Annotated walk-through of a nanobody redesigned against a DUF1844 domain-containing protein

The target is a DUF1844 domain-containing protein from Deinococcus, and the binder is a nanobody; residues in each chain are numbered sequentially from the first one shown.

Target sequence: MPNADFVGLVQSLLSTAEGAMGEFSPVHHRVQNDGLARDRAKKTVESSLRLLIMLQEKTRGNLDFTESDILSSAIQVVRDYHHQFEA

Starting nanobody: EVQLQASGGGFVQPGGSLRLSCAASGYTYGIFYVGWFRQAPGKEREFVSAITTYLPPKTYYADSVKGRFTISRDNSKNTVYLQMNSLRAEDTATYYCAPARRTFGGFRVSSPDYWGQGTQVTVSS

Predicted starting complex, target first:
């Protein structure tokens, strides 16, 4: 079993990035053209991504397979969120 | 590789109800969303509903189903449910469940070429 506190931390960082996506629904994002709010949401996603990558670096060699997979999967998802701001 | 199997479809009269099940087999830890999608003949696949796999659960619905459909998850059975109430003829479709990923436009399947087996829902007058 992966460490529950580790999983919870990864999920919290993912949830923060996902929350930034939800604050600017696809309709509001497209219609509002709110550059400041969009930029803040993008920075929130960037911050979550940086924290997840830092976590991966600091835990190298100390995660079981499941923990490593959960973390790398979360990074992939949050990278996708970040890329959506640039599309 | 994870497999998500949809079941519980059938025939129902307009206004009726059905509950669909999405059972996961295999390894699921890297999946953060499970989504329901549907495709009617001659139409494109569309998003129906999604739920997070982590707690507390967050749920999402397409506008066309809000207030009529409820998504839920039973962690002990590794199964996601879609309760469909007040069914209409336009809900007739093959329903699929898949690992999903949030987009600004809603949700998409995590793998662009993923197509698991679906379950047929037919709402006939």

All structures and binding outcomes below come from a structure prediction model; no assay has measured any of them.

The first round tested T103S/G105D on the starting design. The predicted binding call against the target was a loss, plain in size. The binder's Thr103 had packed against the target's Gln84, while Ser103 made only light contact with Met21 and Gln84. Gly105 had sat near Pro26, and Asp105 came near His29. Elsewhere, the binder's Tyr54 lost its packing on Leu14 and Ser15, and Tyr33 exchanged a hydrogen bond to Tyr81 for one to Glu18. Reduced packing may explain the drop, though the two replacements cannot be separated. The starting design remained the current lead.

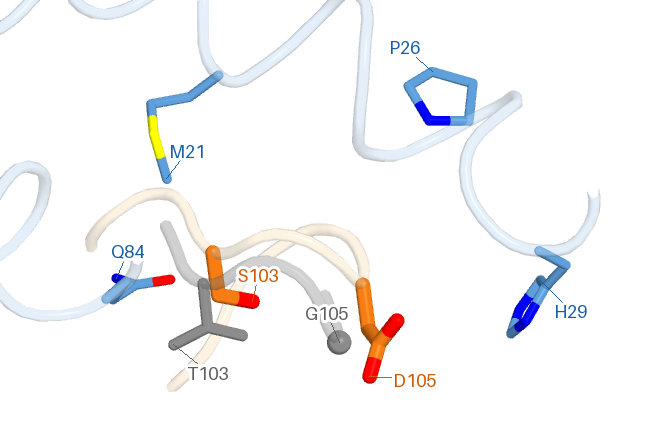
T103S and G105D on the nanobody, with the old side chains in gray, the new ones in orange and target residues Met21, Pro26, His29 and Gln84 in blue. Throughout, dashed lines are the polar contacts of just the one model drawn; the discussion ignores those that don't recur across predictions.

The next round made F32Q/R102D. Predicted binding by this variant trailed that of the current lead by a wide margin. The binder's Phe32 had packed on Leu14, Ser73, Ala74 and Val77 of the target, and Arg102 had formed a salt bridge with Glu18. With both replaced, the model could not place the binder with any certainty, so there are no new contacts to read. A polar Gln in a largely greasy pocket and an acidic Asp facing acidic Glu18 are both plausible causes. The starting design stayed in the lead.

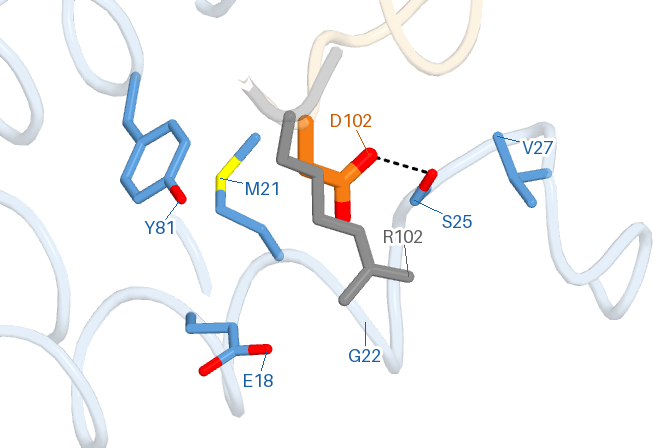
R102D on the nanobody, with target residues Glu18, Met21, Gly22, Ser25, Val27 and Tyr81.

G30T/G105D followed. As a result, predicted affinity increased, and by a large step. Gly30 had only grazed the target's Asp69 and Ser73; Thr30 packed on both. Asp105 lay near Val27 but made little contact. The added side chain at position 30 probably helped, although the pairing leaves the share of each replacement open. This design became the current lead.

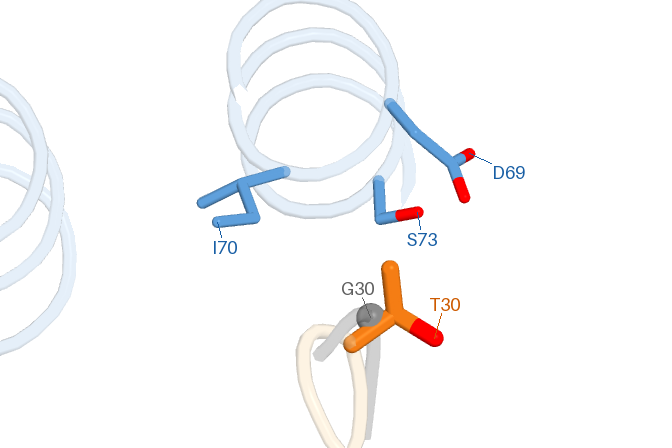
G30T on the nanobody, with target residues Asp69, Ile70 and Ser73.

Y33V/T103S was then tried on the new lead. The predicted binding call was a gain, plain in size. The binder's Tyr33 had packed on Glu18 and hydrogen-bonded to Tyr81, whereas Val33 held no steady contact with the target. Ser103 touched Gln84 as lightly as Thr103 had. The contacts do not explain this gain: on paper, the interface only lost interactions. The variant became the current lead.

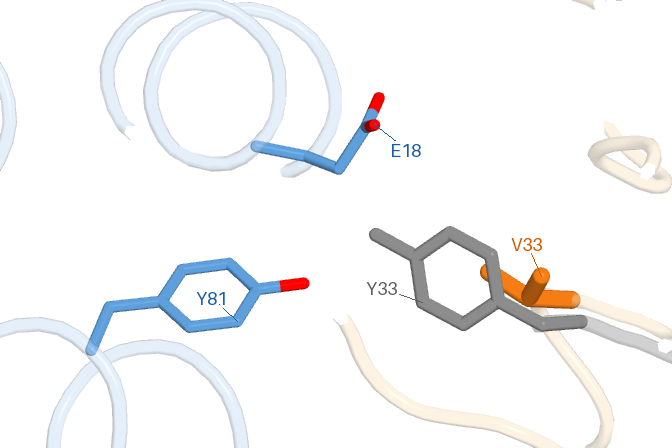
Y33V on the nanobody, with target residues Glu18 and Tyr81.

The following round brought in two tryptophans, F32W/R101W. Predicted binding by the variant plainly trailed that of the current lead. Trp32 kept the packing on Leu14, Ile70, Ser73 and Ala74 and added a hydrogen bond to Ser73, but lost Val77. Trp101 packed on Gln76, Val77 and Asp80, where Arg101 had packed on the last two. The binder's Tyr60 also lost its packing on Glu18. One likely cost is the positive charge that Arg101 had placed beside acidic Asp80. The lead did not change.

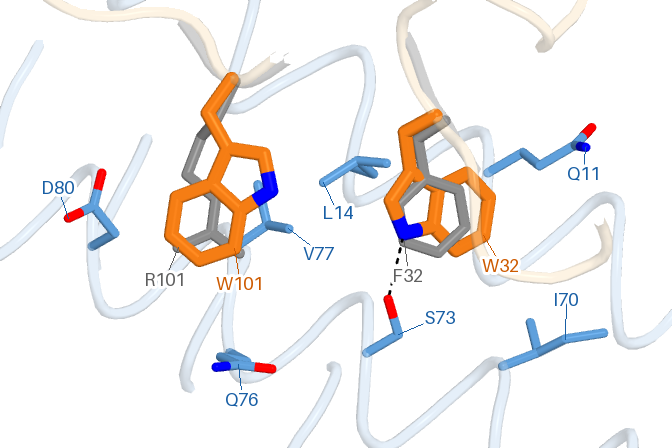
F32W and R101W on the nanobody, with target residues Gln11, Leu14, Ile70, Ser73, Gln76, Val77 and Asp80.

Next came a triple replacement, K58F/R102N/F107M. As a result, predicted affinity increased, by a plain margin. Lys58 had hydrogen-bonded to Ser15 and formed a salt bridge with Glu18; Phe58 packed on Ser15, Glu18 and Gly19 instead. Arg102 gave up its own salt bridge with Glu18, and Asn102 hydrogen-bonded to Glu18 and Ser25 while packing on Tyr81. Met107 made no steady contact. The binder's Thr52 also gained packing on Glu18, and Tyr54 on Leu14. Broader packing may have outweighed the lost charge pairs, but no single replacement can be credited. This variant became the current lead.

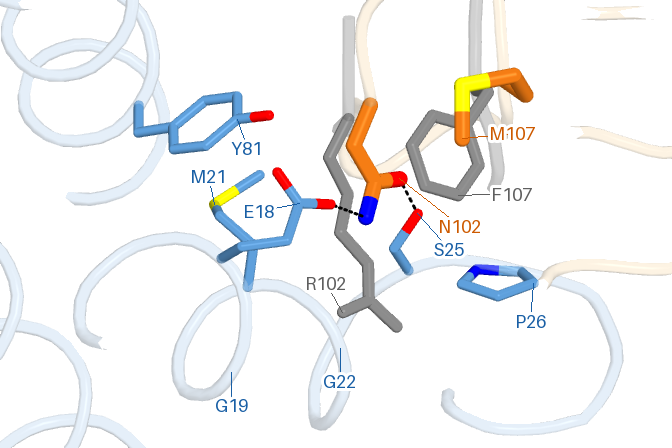
R102N and F107M on the nanobody, with target residues Glu18, Gly19, Met21, Gly22, Ser25, Pro26 and Tyr81.

S103R/R108K was tested on that lead. The predicted binding call was no change. Ser103 had used its backbone to hydrogen-bond to Ser25; Arg103 instead formed a salt bridge with Asp80 and packed on Gln84. Arg108, which had held its own salt bridge with Asp80, gave way to a Lys108 without steady contact. One charge pair seems to have stood in for the other. The lead stayed as it was.

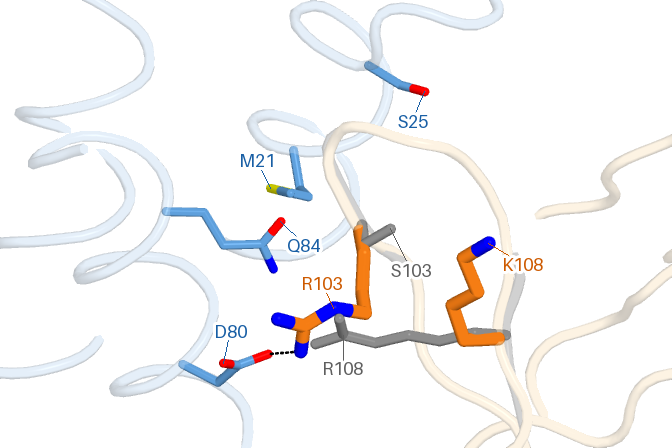
S103R and R108K on the nanobody, with target residues Met21, Ser25, Asp80 and Gln84.

The next pair was F58G/S103E. Predicted binding by this variant fell far short of the current lead's. Gly58 lost all the packing that Phe58 had made on Ser15, Glu18 and Gly19. Glu103 packed on Gln84 but sat close to Asp80, which carries the same negative charge. The binder's Thr30 also lost Ile70, and Arg101 lost Val77. Missing bulk and charge repulsion could each contribute, and this round cannot divide the blame. The lead was kept.

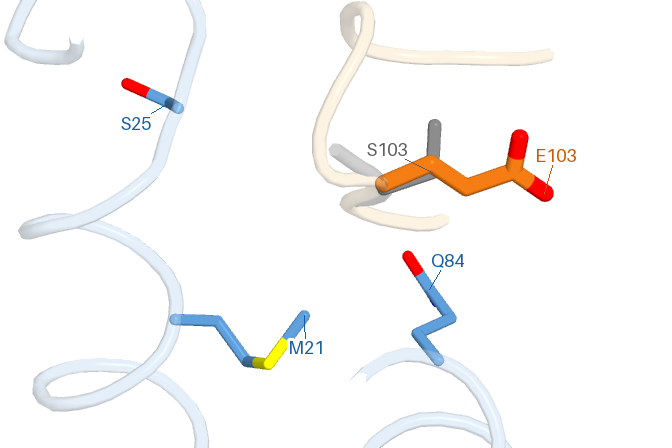
S103E on the nanobody, with target residues Met21, Ser25 and Gln84.

R101T/N102H came next. As a result, predicted affinity decreased, a plain drop. The binder's Arg101 had packed on Val77 and formed a salt bridge with Asp80, while Thr101 only brushed Tyr81. His102 kept a hydrogen bond to Glu18, packed on Met21 and Tyr81 and added a backbone hydrogen bond to Gln84, but lost Ser25. Since position 102 stayed well engaged, the missing charge pair at 101 is the likelier cause. The lead held.

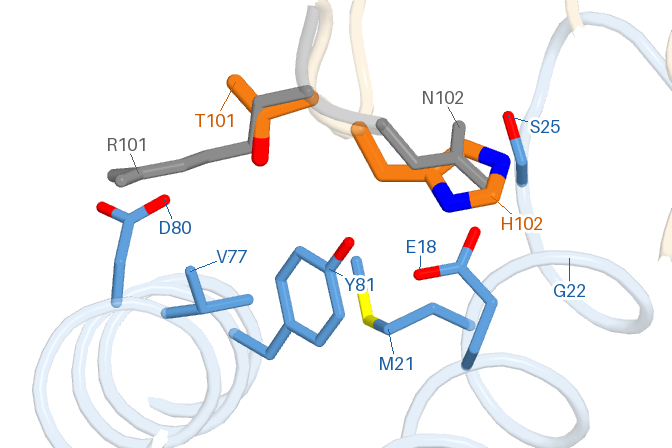
R101T and N102H on the nanobody, with target residues Glu18, Met21, Gly22, Ser25, Val77, Asp80 and Tyr81.

Y54R/R101F was tried next. The predicted binding call was a loss, and a large one. Tyr54 had packed on Gln11, Leu14 and Ser15; Arg54 packed on Gln11, Ser12 and Ser15, missing the greasy Leu14. Phe101 found no steady contact, so the salt bridge with Asp80 was gone again. The binder's Tyr27 also lost its packing on Asp69. Losing the charge pair probably mattered, with an unknown share due to Arg54. The lead was unchanged.

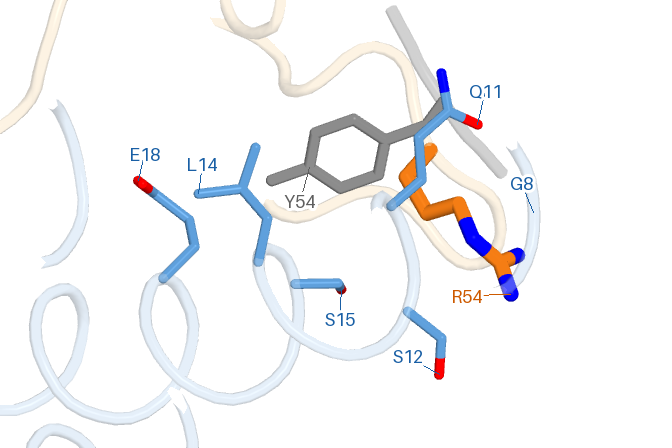
Y54R on the nanobody, with target residues Gly8, Gln11, Ser12, Leu14, Ser15 and Glu18.

The next round made two conservative replacements, T30S/Y54F. Predicted binding by the variant resembled that of the current lead. Thr30 had packed on Asp69, Ile70 and Ser73, while Ser30 hydrogen-bonded to Asp69. Phe54 kept Tyr54's packing on Gln11, Leu14 and Ser15 and added Glu18. The aromatic ring at 54 appears to matter more than its hydroxyl. The lead was retained.

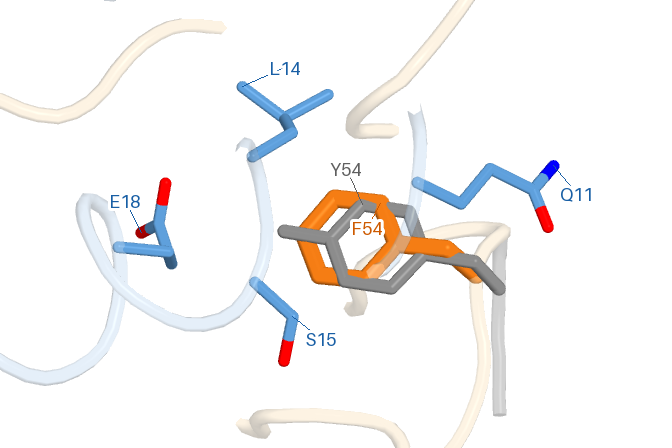
Y54F on the nanobody, with target residues Gln11, Leu14, Ser15 and Glu18.

Y27V/T52S followed. As a result, predicted affinity decreased, again plainly. The binder's Tyr27 had packed on and hydrogen-bonded to Asp69; Val27 cannot form that side-chain hydrogen bond and made no steady contact. Ser52 lost Thr52's packing on Glu18. Both losses may count. The lead stood.

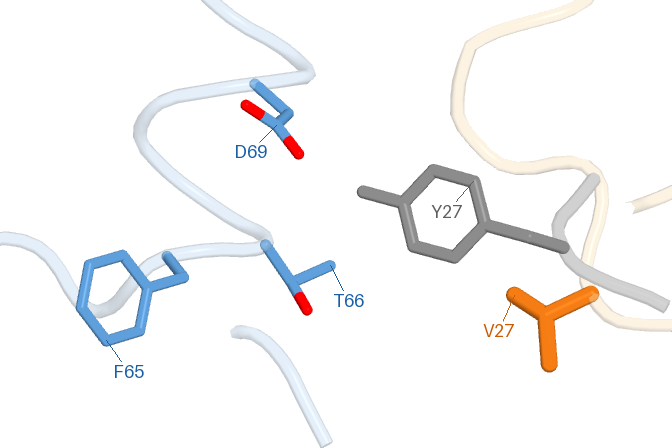
Y27V on the nanobody, with target residues Phe65, Thr66 and Asp69.

N102Y/F104L was the next pair. The predicted binding call was a large loss. Tyr102 hydrogen-bonded to the backbone of Met21 and packed on Met21, Gly22 and Tyr81, but lost Asn102's hydrogen bonds to Glu18 and Ser25. Leu104 kept Met21, Gln84 and Phe85 yet lost Phe24, perhaps because it lacks an aromatic ring. Many contacts survived, so they do not fully account for so large a drop. The lead remained.

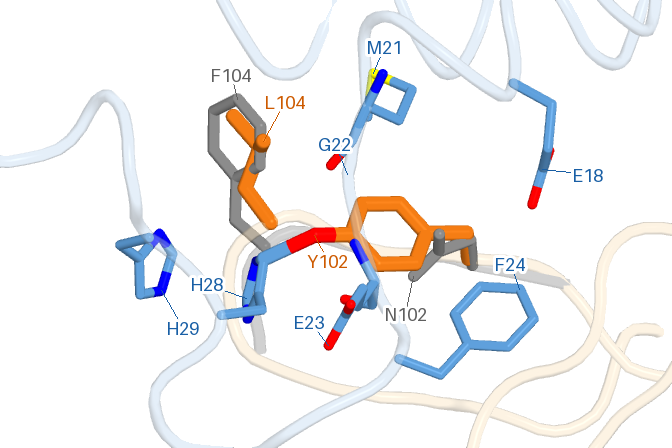
N102Y and F104L on the nanobody, with target residues Glu18, Met21, Gly22, Glu23, Phe24, His28 and His29.

Then came Y29S/F58K/F104E. Predicted binding by the variant trailed far behind the current lead. Tyr29 had packed on Pro2, Thr66 and Ile70, and Ser29 kept only Ile70. Lys58 merely grazed Ser15 and Gly19. Glu104 kept its backbone hydrogen bond to Gln84 and its packing on Phe24, but lost Met21 and Phe85. A charged side chain suits that greasy surface poorly, though all three positions lost packing. The lead was not replaced.

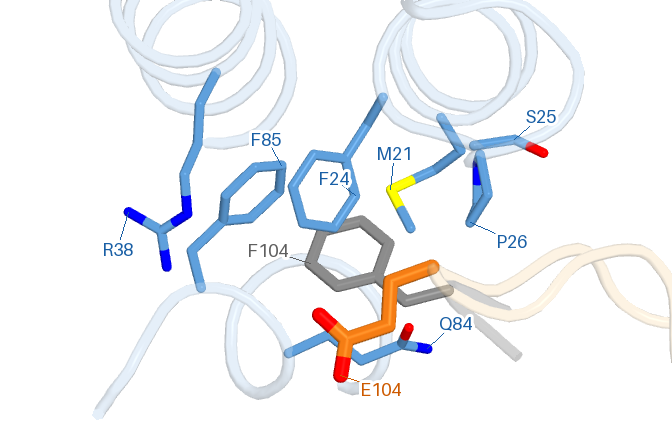
F104E on the nanobody, with target residues Met21, Phe24, Ser25, Pro26, Arg38, Gln84 and Phe85.

Y29N/T52D/D105Q was tested next. As a result, predicted affinity decreased sharply. Asn29 only skimmed Thr66 and Ile70. Asp52 made slight contact with Glu18, where Thr52 had packed, and position 105 had no steady contact before or after. The smaller side chain at 29 and a like charge facing Glu18 are reasonable suspects. The lead carried on.

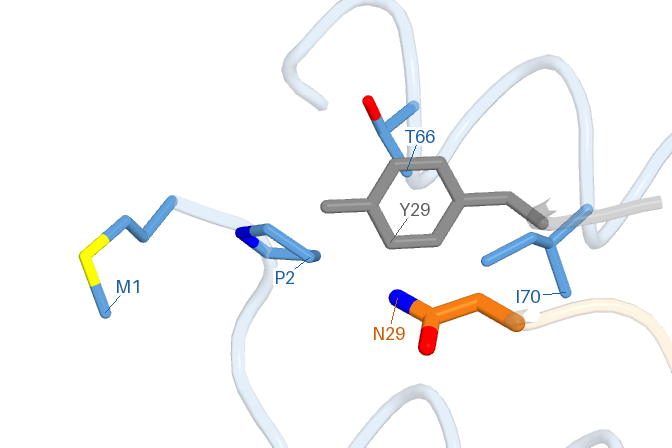
Y29N on the nanobody, with target residues Met1, Pro2, Thr66 and Ile70.

Y29T/Y54I/R108E was also tried. The predicted binding call was a loss, once more large. Thr29 kept Ile70 but lost Pro2 and Thr66. Ile54 packed on the same three residues as Tyr54: Gln11, Leu14 and Ser15. Glu108 gave up Arg108's salt bridge with Asp80, and its negative charge could not restore it. The lost contacts at 29 and 108 fit the drop better than anything seen at 54. The lead was unchanged.

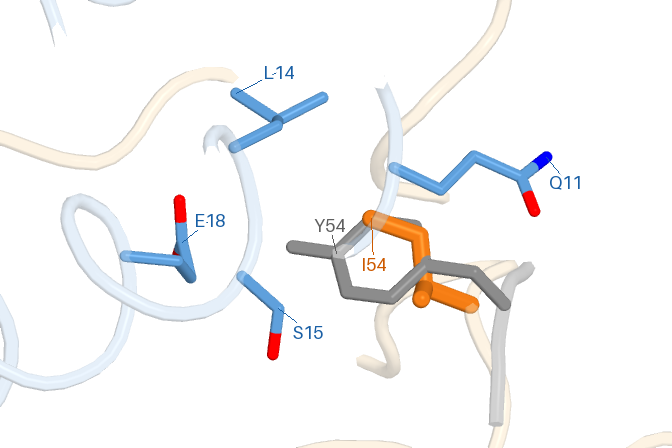
Y54I on the nanobody, with target residues Gln11, Leu14, Ser15 and Glu18.

The best design overall was therefore the one reached with K58F/R102N/F107M, which also carries G30T, G105D, Y33V and T103S. Its predicted binding was far better than the starting design's.

Final nanobody: EVQLQASGGGFVQPGGSLRLSCAASGYTYTIFVVGWFRQAPGKEREFVSAITTYLPPFTYYADSVKGRFTISRDNSKNTVYLQMNSLRAEDTATYYCAPARNSFDGMRVSSPDYWGQGTQVTVSS

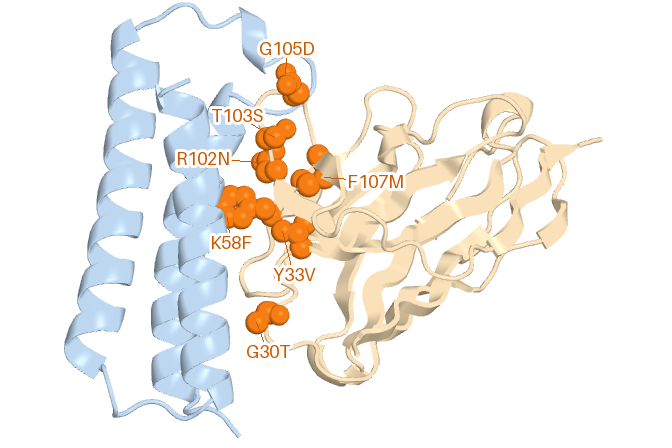
The whole final complex, with the target in pale blue, the nanobody in pale orange and the side chains that differ from the start as orange spheres.

What does this target want from a binder? The predictions favor aromatic side chains at several binder positions: Tyr27 by Asp69, Tyr29 over Pro2, Thr66 and Ile70, Phe32 against Leu14, Ala74 and Val77, Phe58 by Ser15, Glu18 and Gly19, and Phe104 among Met21, Phe24 and Phe85. Position 54 accepts Tyr or Phe over Leu14. Small hydroxyl side chains serve at 30, where Thr and Ser ranked alike, and Thr at 52 did better than Ser or Asp. Asn102 is the best choice seen between Glu18, Ser25 and Tyr81.

Asp80 calls for positive charge. Every replacement of Arg101 came with a predicted loss, and Lys108 was tolerated only alongside Arg103, which supplied another salt bridge. The predictions advise against acidic side chains near Glu18 or Asp80, and against shrinking the aromatics. Tyr33 seems dispensable, while Asp105 appeared in both a losing and a winning round, so its value is unclear. Nearly all of these lessons rest on replacements made together, so each is a lead to test one position at a time.